# Mutating an antibody Fv against cytochrome c-553

The modelled antibody covered a patch of helices and loops on cytochrome c-553 from *Helicobacter cetorum*, where phenylalanine and methionine side chains lay among small residues and lysines.

Target sequence: MKKIILILSIVTLTQALAQSAKDIIKTKGCISCHGKKFEKPVGARKLVVNTLSAKQIESDLMDFKTGKKKSAFMQMQVNKLSIEDIKALAKYIPTLK

Starting Fv: VH: EVQLVESGGGLVQPGGSLRLSCAASGFTVSDYEFSWVRQAPGKGLEWVSVIFIYGGTGYADSVKGRFTISRHNSKNTLYLQMNSLRAEDTAVYYCARHEFPSSVWGQGTTVTVSS VL: DIVMTQSPSFLSASVGDRVTITCRASQGISSLLAWYQQKPGKAPKLLIYAADKLASGVPSRFSGSGSGTEFTLTISSLQPEDFATYYCQQLFNPLSQTFGQGTKLEIK

Backbone model:
Amino acid sequence: MKKIILILSIVTLTQALAQSAKDIIKTKGCISCHGKKFEKPVGARKLVVNTLSAKQIESDLMDFKTGKKKSAFMQMQVNKLSIEDIKALAKYIPTLK
Amino acid sequence: EVQLVESGGGLVQPGGSLRLSCAASGFTVSDYEFSWVRQAPGKGLEWVSVIFIYGGTGYADSVKGRFTISRHNSKNTLYLQMNSLRAEDTAVYYCARHEFPSSVWGQGTTVTVSS
Amino acid sequence: DIVMTQSPSFLSASVGDRVTITCRASQGISSLLAWYQQKPGKAPKLLIYAADKLASGVPSRFSGSGSGTEFTLTISSLQPEDFATYYCQQLFNPLSQTFGQGTKLEIK
């Protein structure tokens, strides 16, 4: 019984995080540049964001938010995102394929 | 000193082509995102095109398929190739560097499309 | 396209007045809006970014507010050098940016 309650709680939290990420993607202009599933190659190295690890996506979004990585549009997109929003996006985007 | 200088404007007939240049100095174009913005005589600002650090581009519907934004990093210069020009493309064309908390604009170059 | 509508189109005011210009978006754009000043014969100058953040070198009499669909630019005490045209720009969709039609501010 305790294991079933814990499993249901984990599934519910995972679904809530995925829904939060979907809502952010819809209200922010992410797909215009990255594609509907973040599949579009970007930059000279043709980076495909949905192939990155959750840890790498979280680190990159934080670097844009703090200004460690430069891009006016990415900084503008992430500027108003909370740390929780960034973590939700980072976990969700690699699941898109 | 950080500067953008547009050139390549002029008089051209409808259906003709022009290539605008935007020469940057004091910074490296590959580090920034840029837009072309135009202003017809006596009118407001109209966004034309954008180029991102990662190489993606975007265009206003009014110029899609006719205009191409590009960047040549070794020349530290941005370009706007304008084909199939129309009278309504007559404007001063600005290039602008997107950056917060500031941005850099050139002085503009004038394109006149007239018979 | 996201339509940006400014009001008023023209404004006449005296030095020292408080001036408010509004910008309305045809859909929600979060806070992804910039304000520009343009003087005759000159390129535009960034005043406000992210709806409410002051750009470098811009006097503190300028301020911005709003989110979603309604935005304002305020000049708290109008100066002679503030005679210009003002534009808002949405950056919510960076691949299809749009400007408002402009507000021409004349000083009496």

Every gain, loss and tie described here, like every structure, was computed rather than measured. Numbering is sequential along each chain. Antibody residues are marked heavy or light, and unmarked residues belong to the target.

Initially, heavy Glu33 hydrogen-bonded to Ser71 and the backbone of Ala72 and Phe73, while both chains packed around Phe73 and Met76. Each mutant was made from, and compared with, the incumbent, the best design so far.

## Heavy Gly55Ser and light Phe92Pro

Heavy Gly55Ser with light Phe92Pro gave a poorer predicted binder. Heavy Gly55 had grazed Gly43, and light Phe92, in CDR-L3, had rested against Thr27 and Lys28. The mutant could not be placed reliably on the target, so its contacts offered no explanation.

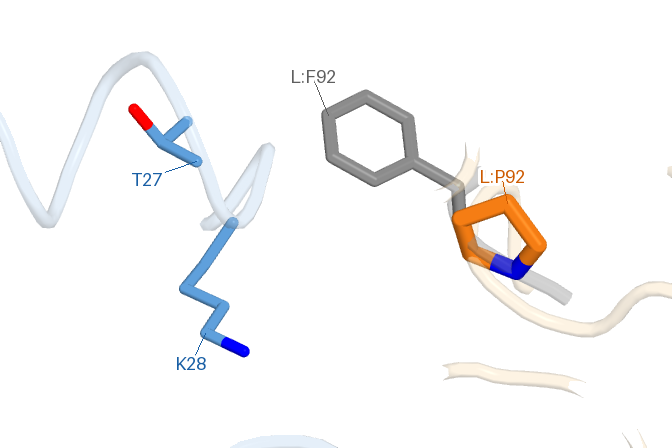
Light Phe92Pro, with the old side chain in gray, the new in orange, and target Thr27 and Lys28 in blue. Throughout, dashed lines are the polar contacts of just the one model drawn; the discussion ignores those that don't recur across predictions.

## Light Ser31Asp

Light Ser31Asp came out ahead in the prediction and became the incumbent. This CDR-L1 serine had scarcely reached Lys80, whereas aspartate packed against it and formed salt bridges with Lys28 and Lys80. CDR-L2 also gained packing against Met76 and Lys80. Placing a negative charge between positive side chains probably explained the gain.

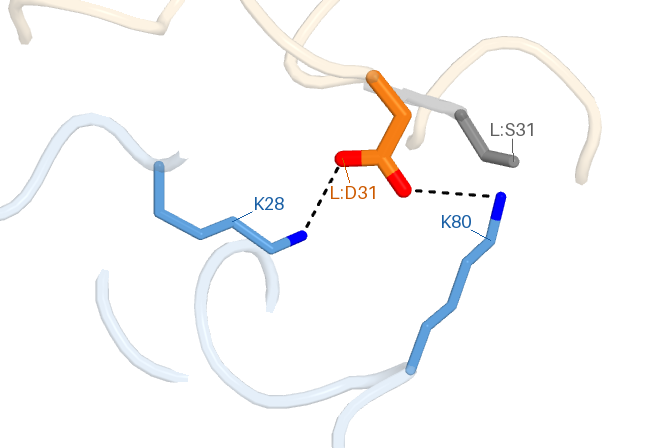
Light Ser31Asp with target Lys28 and Lys80.

## Heavy Gly55Pro, light Asp31Ser and light Asn93Ser

The calculation disfavored heavy Gly55Pro combined with light Asp31Ser and Asn93Ser. Proline added packing against Gly43 and Ala44 and a backbone hydrogen bond with Gly43. However, the reversion at light 31 removed the salt bridges, and light 93 nearly lost touch with Ser32. Losing the charge was a likely cause, though not isolated here.

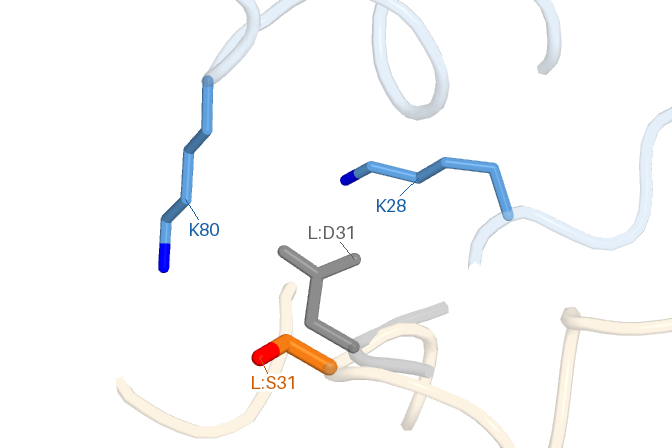
Light Asp31Ser with target Lys28 and Lys80.

## Light Leu91Phe and Phe92Lys

Light Leu91Phe and Phe92Lys together made a better predicted binder, and both were kept. At light 91, leucine had contacted Met76, while phenylalanine reached Phe73 as well. Lysine at light 92 preserved the packing against Lys28 and Gly29, and light Ser30 gained a hydrogen bond to Lys28. Broader hydrophobic contact may have helped, but the credit belonged to the pair.

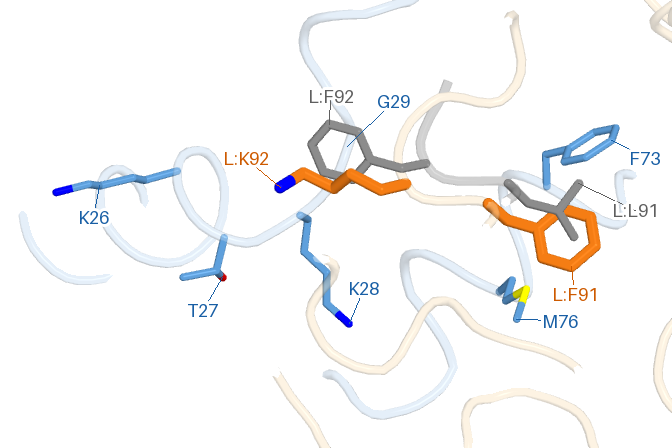
Light Leu91Phe and Phe92Lys with target Lys26 through Gly29, Phe73 and Met76.

## Heavy Tyr54Thr

Heavy Tyr54Thr left the prediction about level, so the incumbent stood. Threonine retained this CDR-H2 position's packing against Gly43 and its hydrogen bond with Ala44. That bond joined the two backbones, which may explain why the ring was dispensable.

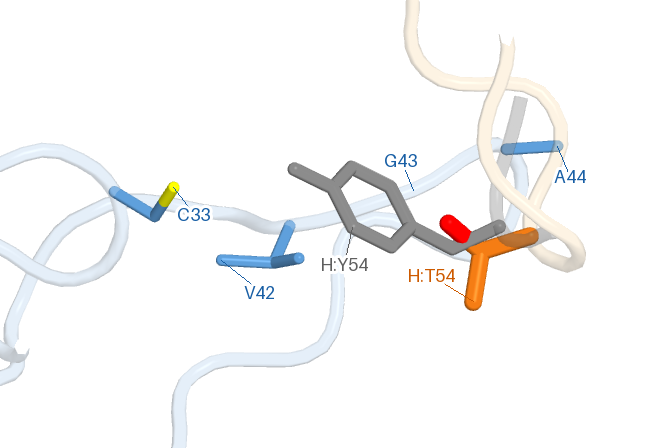
Heavy Tyr54Thr with target Cys33, Val42, Gly43 and Ala44.

## Heavy Tyr54Ser and Phe100Leu

Heavy Tyr54Ser with Phe100Leu was neither favored nor disfavored by the calculation and was set aside. Serine exchanged the Ala44 bond for a backbone hydrogen bond to Lys46 and added contact with Val42. In CDR-H3, leucine kept Met76 but traded Ala72 for Gln75. The exchanges appeared roughly equivalent overall.

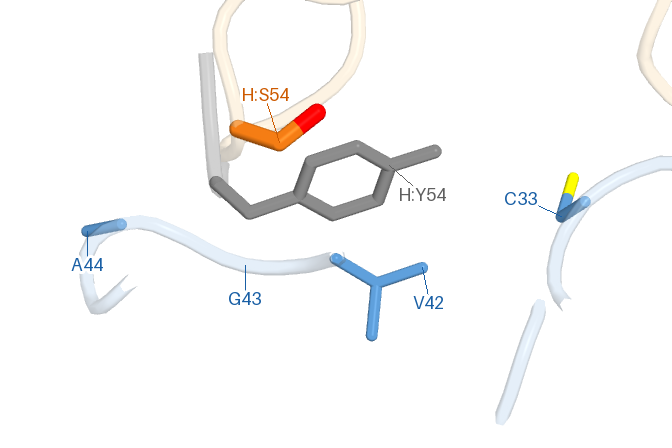
Heavy Tyr54Ser with target Cys33, Val42, Gly43 and Ala44.

## Heavy Ile53Trp and Phe100Asn

The heavy Ile53Trp and Phe100Asn mutant came out behind in the prediction. Tryptophan lay against Ala44 instead of Lys70 and Ser71, and neighboring heavy Tyr54 lost its backbone bond. Asparagine hydrogen-bonded to the Ala72 backbone but gave up Met76. Either the bulky ring or the loss of nonpolar contact with methionine could have been responsible.

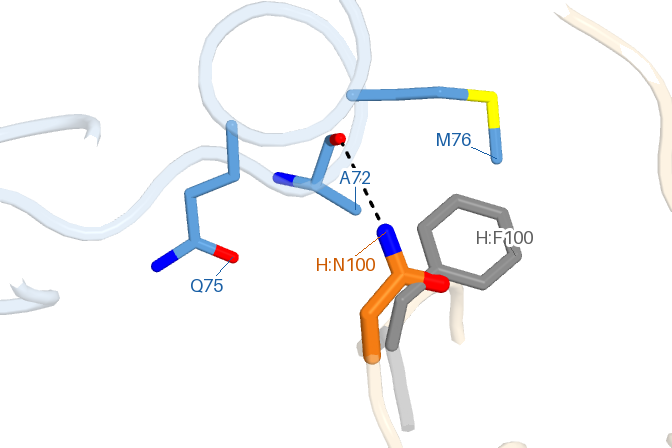
Heavy Phe100Asn with target Ala72, Gln75 and Met76.

## Heavy Glu99Gly

Heavy Glu99Gly made essentially no predicted difference and was not retained. Glutamate and glycine both only brushed Ala72, suggesting that this CDR-H3 side chain contributed little directly.

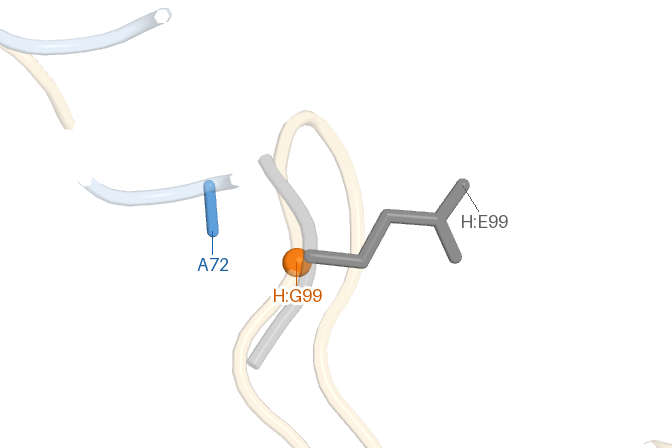
Heavy Glu99Gly with target Ala72.

## Heavy Phe52Met, light Leu32Phe and light Leu33Met

Combining heavy Phe52Met with light Leu32Phe and Leu33Met produced a much poorer predicted binder. Heavy 52 still touched Phe73, light 32 kept Met76 and Gln77 while adding Lys28, and light 33 lost only a marginal contact with Met76. Elsewhere, heavy Val50 lost Phe73, light Ser30 its Lys28 hydrogen bond, and light Asp31 its packing against Lys80. The new shapes may have displaced their neighbors, although no single mutation could be blamed.

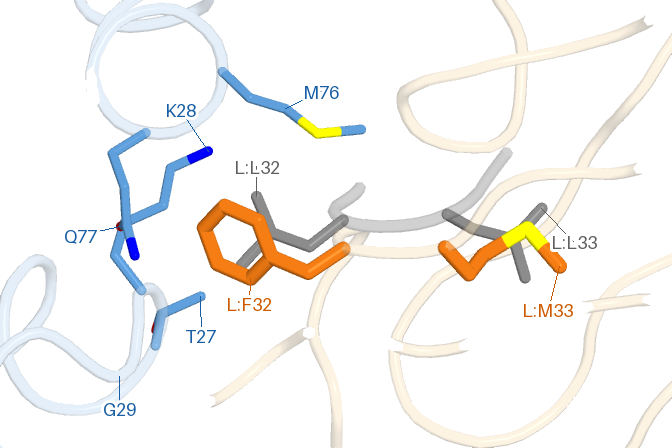
Light Leu32Phe and Leu33Met with target Thr27 through Gly29, Met76 and Gln77.

## Heavy Ile53Leu, heavy Phe100Leu and light Asn93Asp

The calculation favored heavy Ile53Leu and Phe100Leu with light Asn93Asp, and all three were carried forward. Heavy Leu53 kept Lys70 but lost Ser71, and heavy Leu100 again met Gln75 and Met76. Light Asp93 hydrogen-bonded to Ser32, which asparagine had merely rested against. A carboxylate accepts hydrogen bonds well, making this a plausible but unseparated contribution.

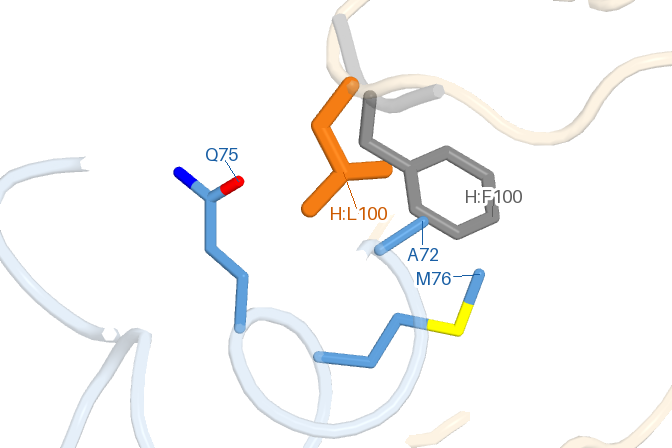
Heavy Phe100Leu with target Ala72, Gln75 and Met76.

## Heavy Pro101Asp, heavy Ser103Leu and light Leu95Arg

Heavy Pro101Asp and Ser103Leu with light Leu95Arg came out ahead in the prediction, replacing the incumbent. Neither heavy position touched the target consistently before or after, and arginine lay against Cys33 as leucine had. Heavy Leu53 shifted from Lys70 to Ser71, while heavy Tyr54 lost its Ala44 bond and light Pro94 its Cys33 contact. These changes did not explain the improvement.

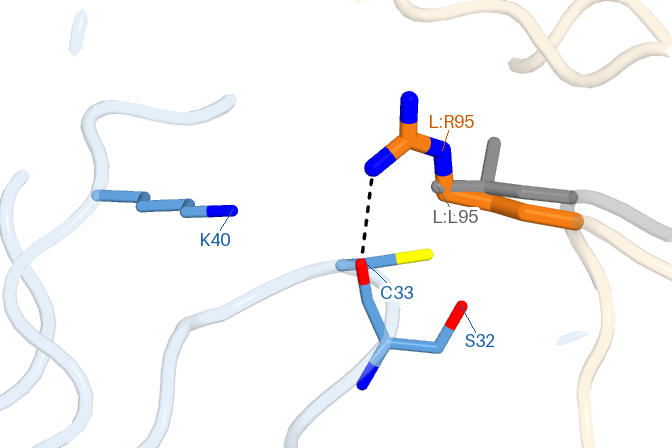
Light Leu95Arg with target Ser32, Cys33 and Lys40.

## Light Leu32Glu

Light Leu32Glu was strongly disfavored by the calculation. Leucine had packed against Lys28, Met76 and Gln77, and glutamate replaced all of this with a salt bridge to Lys28. Light Ser30 and Lys92 also lost contacts, although light Asp31 regained its bridge to Lys80. Charge pairing apparently could not compensate for the lost packing.

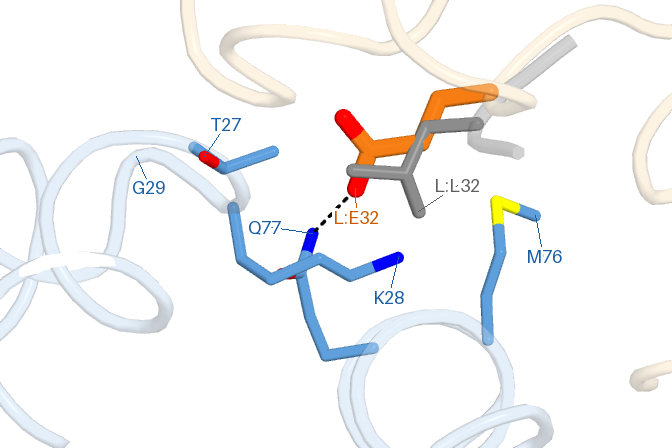
Light Leu32Glu with target Thr27 through Gly29, Met76 and Gln77.

## Heavy Leu53His, heavy Glu99Asp and light Lys53Pro

Heavy Leu53His and Glu99Asp with light Lys53Pro yielded a poorer predicted binder. Histidine kept Ser71 and added a hydrogen bond to the Lys70 backbone, while heavy 99 still only skimmed Ala72. In CDR-L2, proline packed against Lys80, which lysine had hardly reached. The contacts left the decline unexplained.

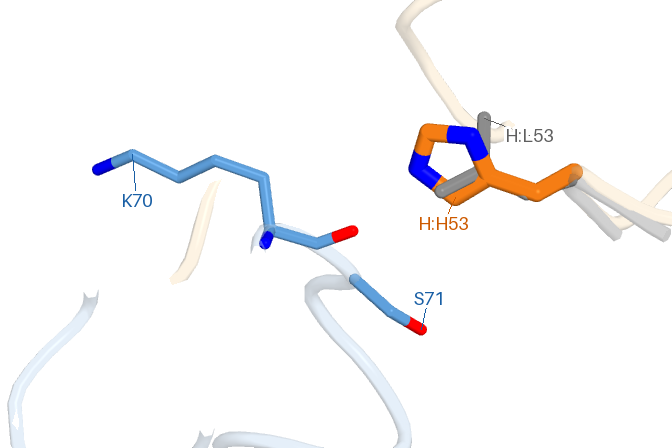
Heavy Leu53His with target Lys70 and Ser71.

## Heavy Val50Asn

Heavy Val50Asn gave a better predicted binder and was adopted. Asparagine, like valine, packed against Phe73 from CDR-H2, and heavy Tyr54 gained contact with Met74. The benefit may therefore have been indirect, through an adjustment of the loop.

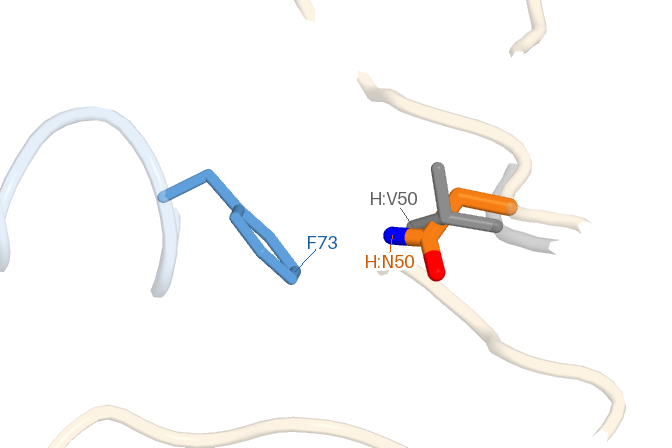
Heavy Val50Asn with target Phe73.

## Heavy Glu99Arg and light Ser30Glu

Heavy Glu99Arg with light Ser30Glu fell far behind in the prediction. Arginine brought positive charge near Lys70 from a previously peripheral position. Light Glu30 replaced serine's hydrogen bond to Lys28 with a salt bridge and hydrogen-bonded to Thr27, but light Leu32 lost Lys28 and Gln77. Repulsion, disturbed packing or both could have caused the drop.

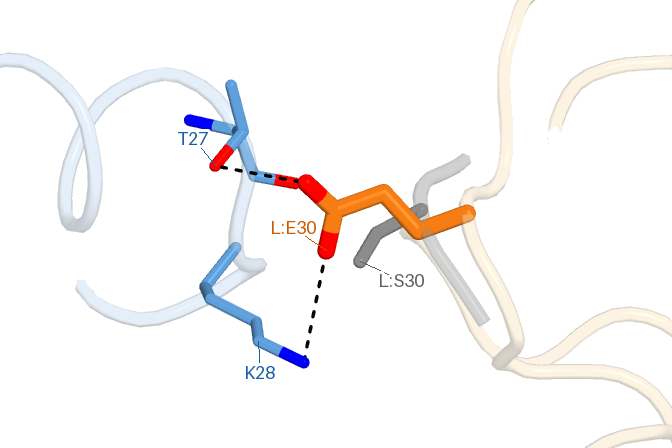
Light Ser30Glu with target Thr27 and Lys28.

## The resulting design

The heavy Val50Asn mutant was the best overall, a far better predicted binder than the starting Fv, with a confidently modelled interface. It also carried heavy Ile53Leu, Phe100Leu, Pro101Asp and Ser103Leu, and light Ser31Asp, Leu91Phe, Phe92Lys, Asn93Asp and Leu95Arg.

Final sequence: VH: EVQLVESGGGLVQPGGSLRLSCAASGFTVSDYEFSWVRQAPGKGLEWVSNIFLYGGTGYADSVKGRFTISRHNSKNTLYLQMNSLRAEDTAVYYCARHELDSLVWGQGTTVTVSS VL: DIVMTQSPSFLSASVGDRVTITCRASQGISDLLAWYQQKPGKAPKLLIYAADKLASGVPSRFSGSGSGTEFTLTISSLQPEDFATYYCQQFKDPRSQTFGQGTKLEIK

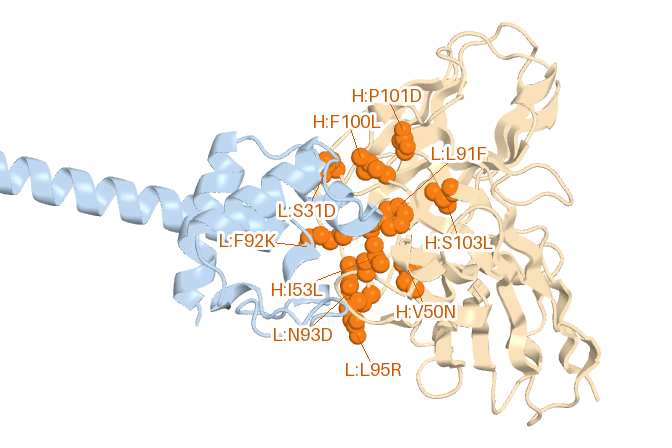
The final complex, with the target in pale blue, the binder in pale orange and side chains differing from the start as orange spheres.

## What the target wants from a binder

The predictions favored designs that surrounded Phe73 and Met76 with mostly hydrophobic side chains: phenylalanine at heavy 52 and light 91, and leucine at heavy 100 and light 32. At heavy 50, however, asparagine was preferred to valine. Heavy Glu33 kept its hydrogen bonds and heavy His98 its Phe73 contact, though neither was varied.

Around this core, the calculation favored aspartate at light 31, beside Lys28 and Lys80. Light Lys92, Asp93 and Arg95 covered Lys26 to Lys28, Ser32 and Cys33, but were supported only in combinations. Heavy 54 and 99 tolerated smaller residues.

The clearest change to avoid was trading the packing of light Leu32 for a charge. Combined mutants also cautioned against added bulk at light 32 or heavy 53, a polar residue at heavy 100, and positive charge near Lys70. New salt bridges accompanied a predicted gain only where the surrounding packing survived.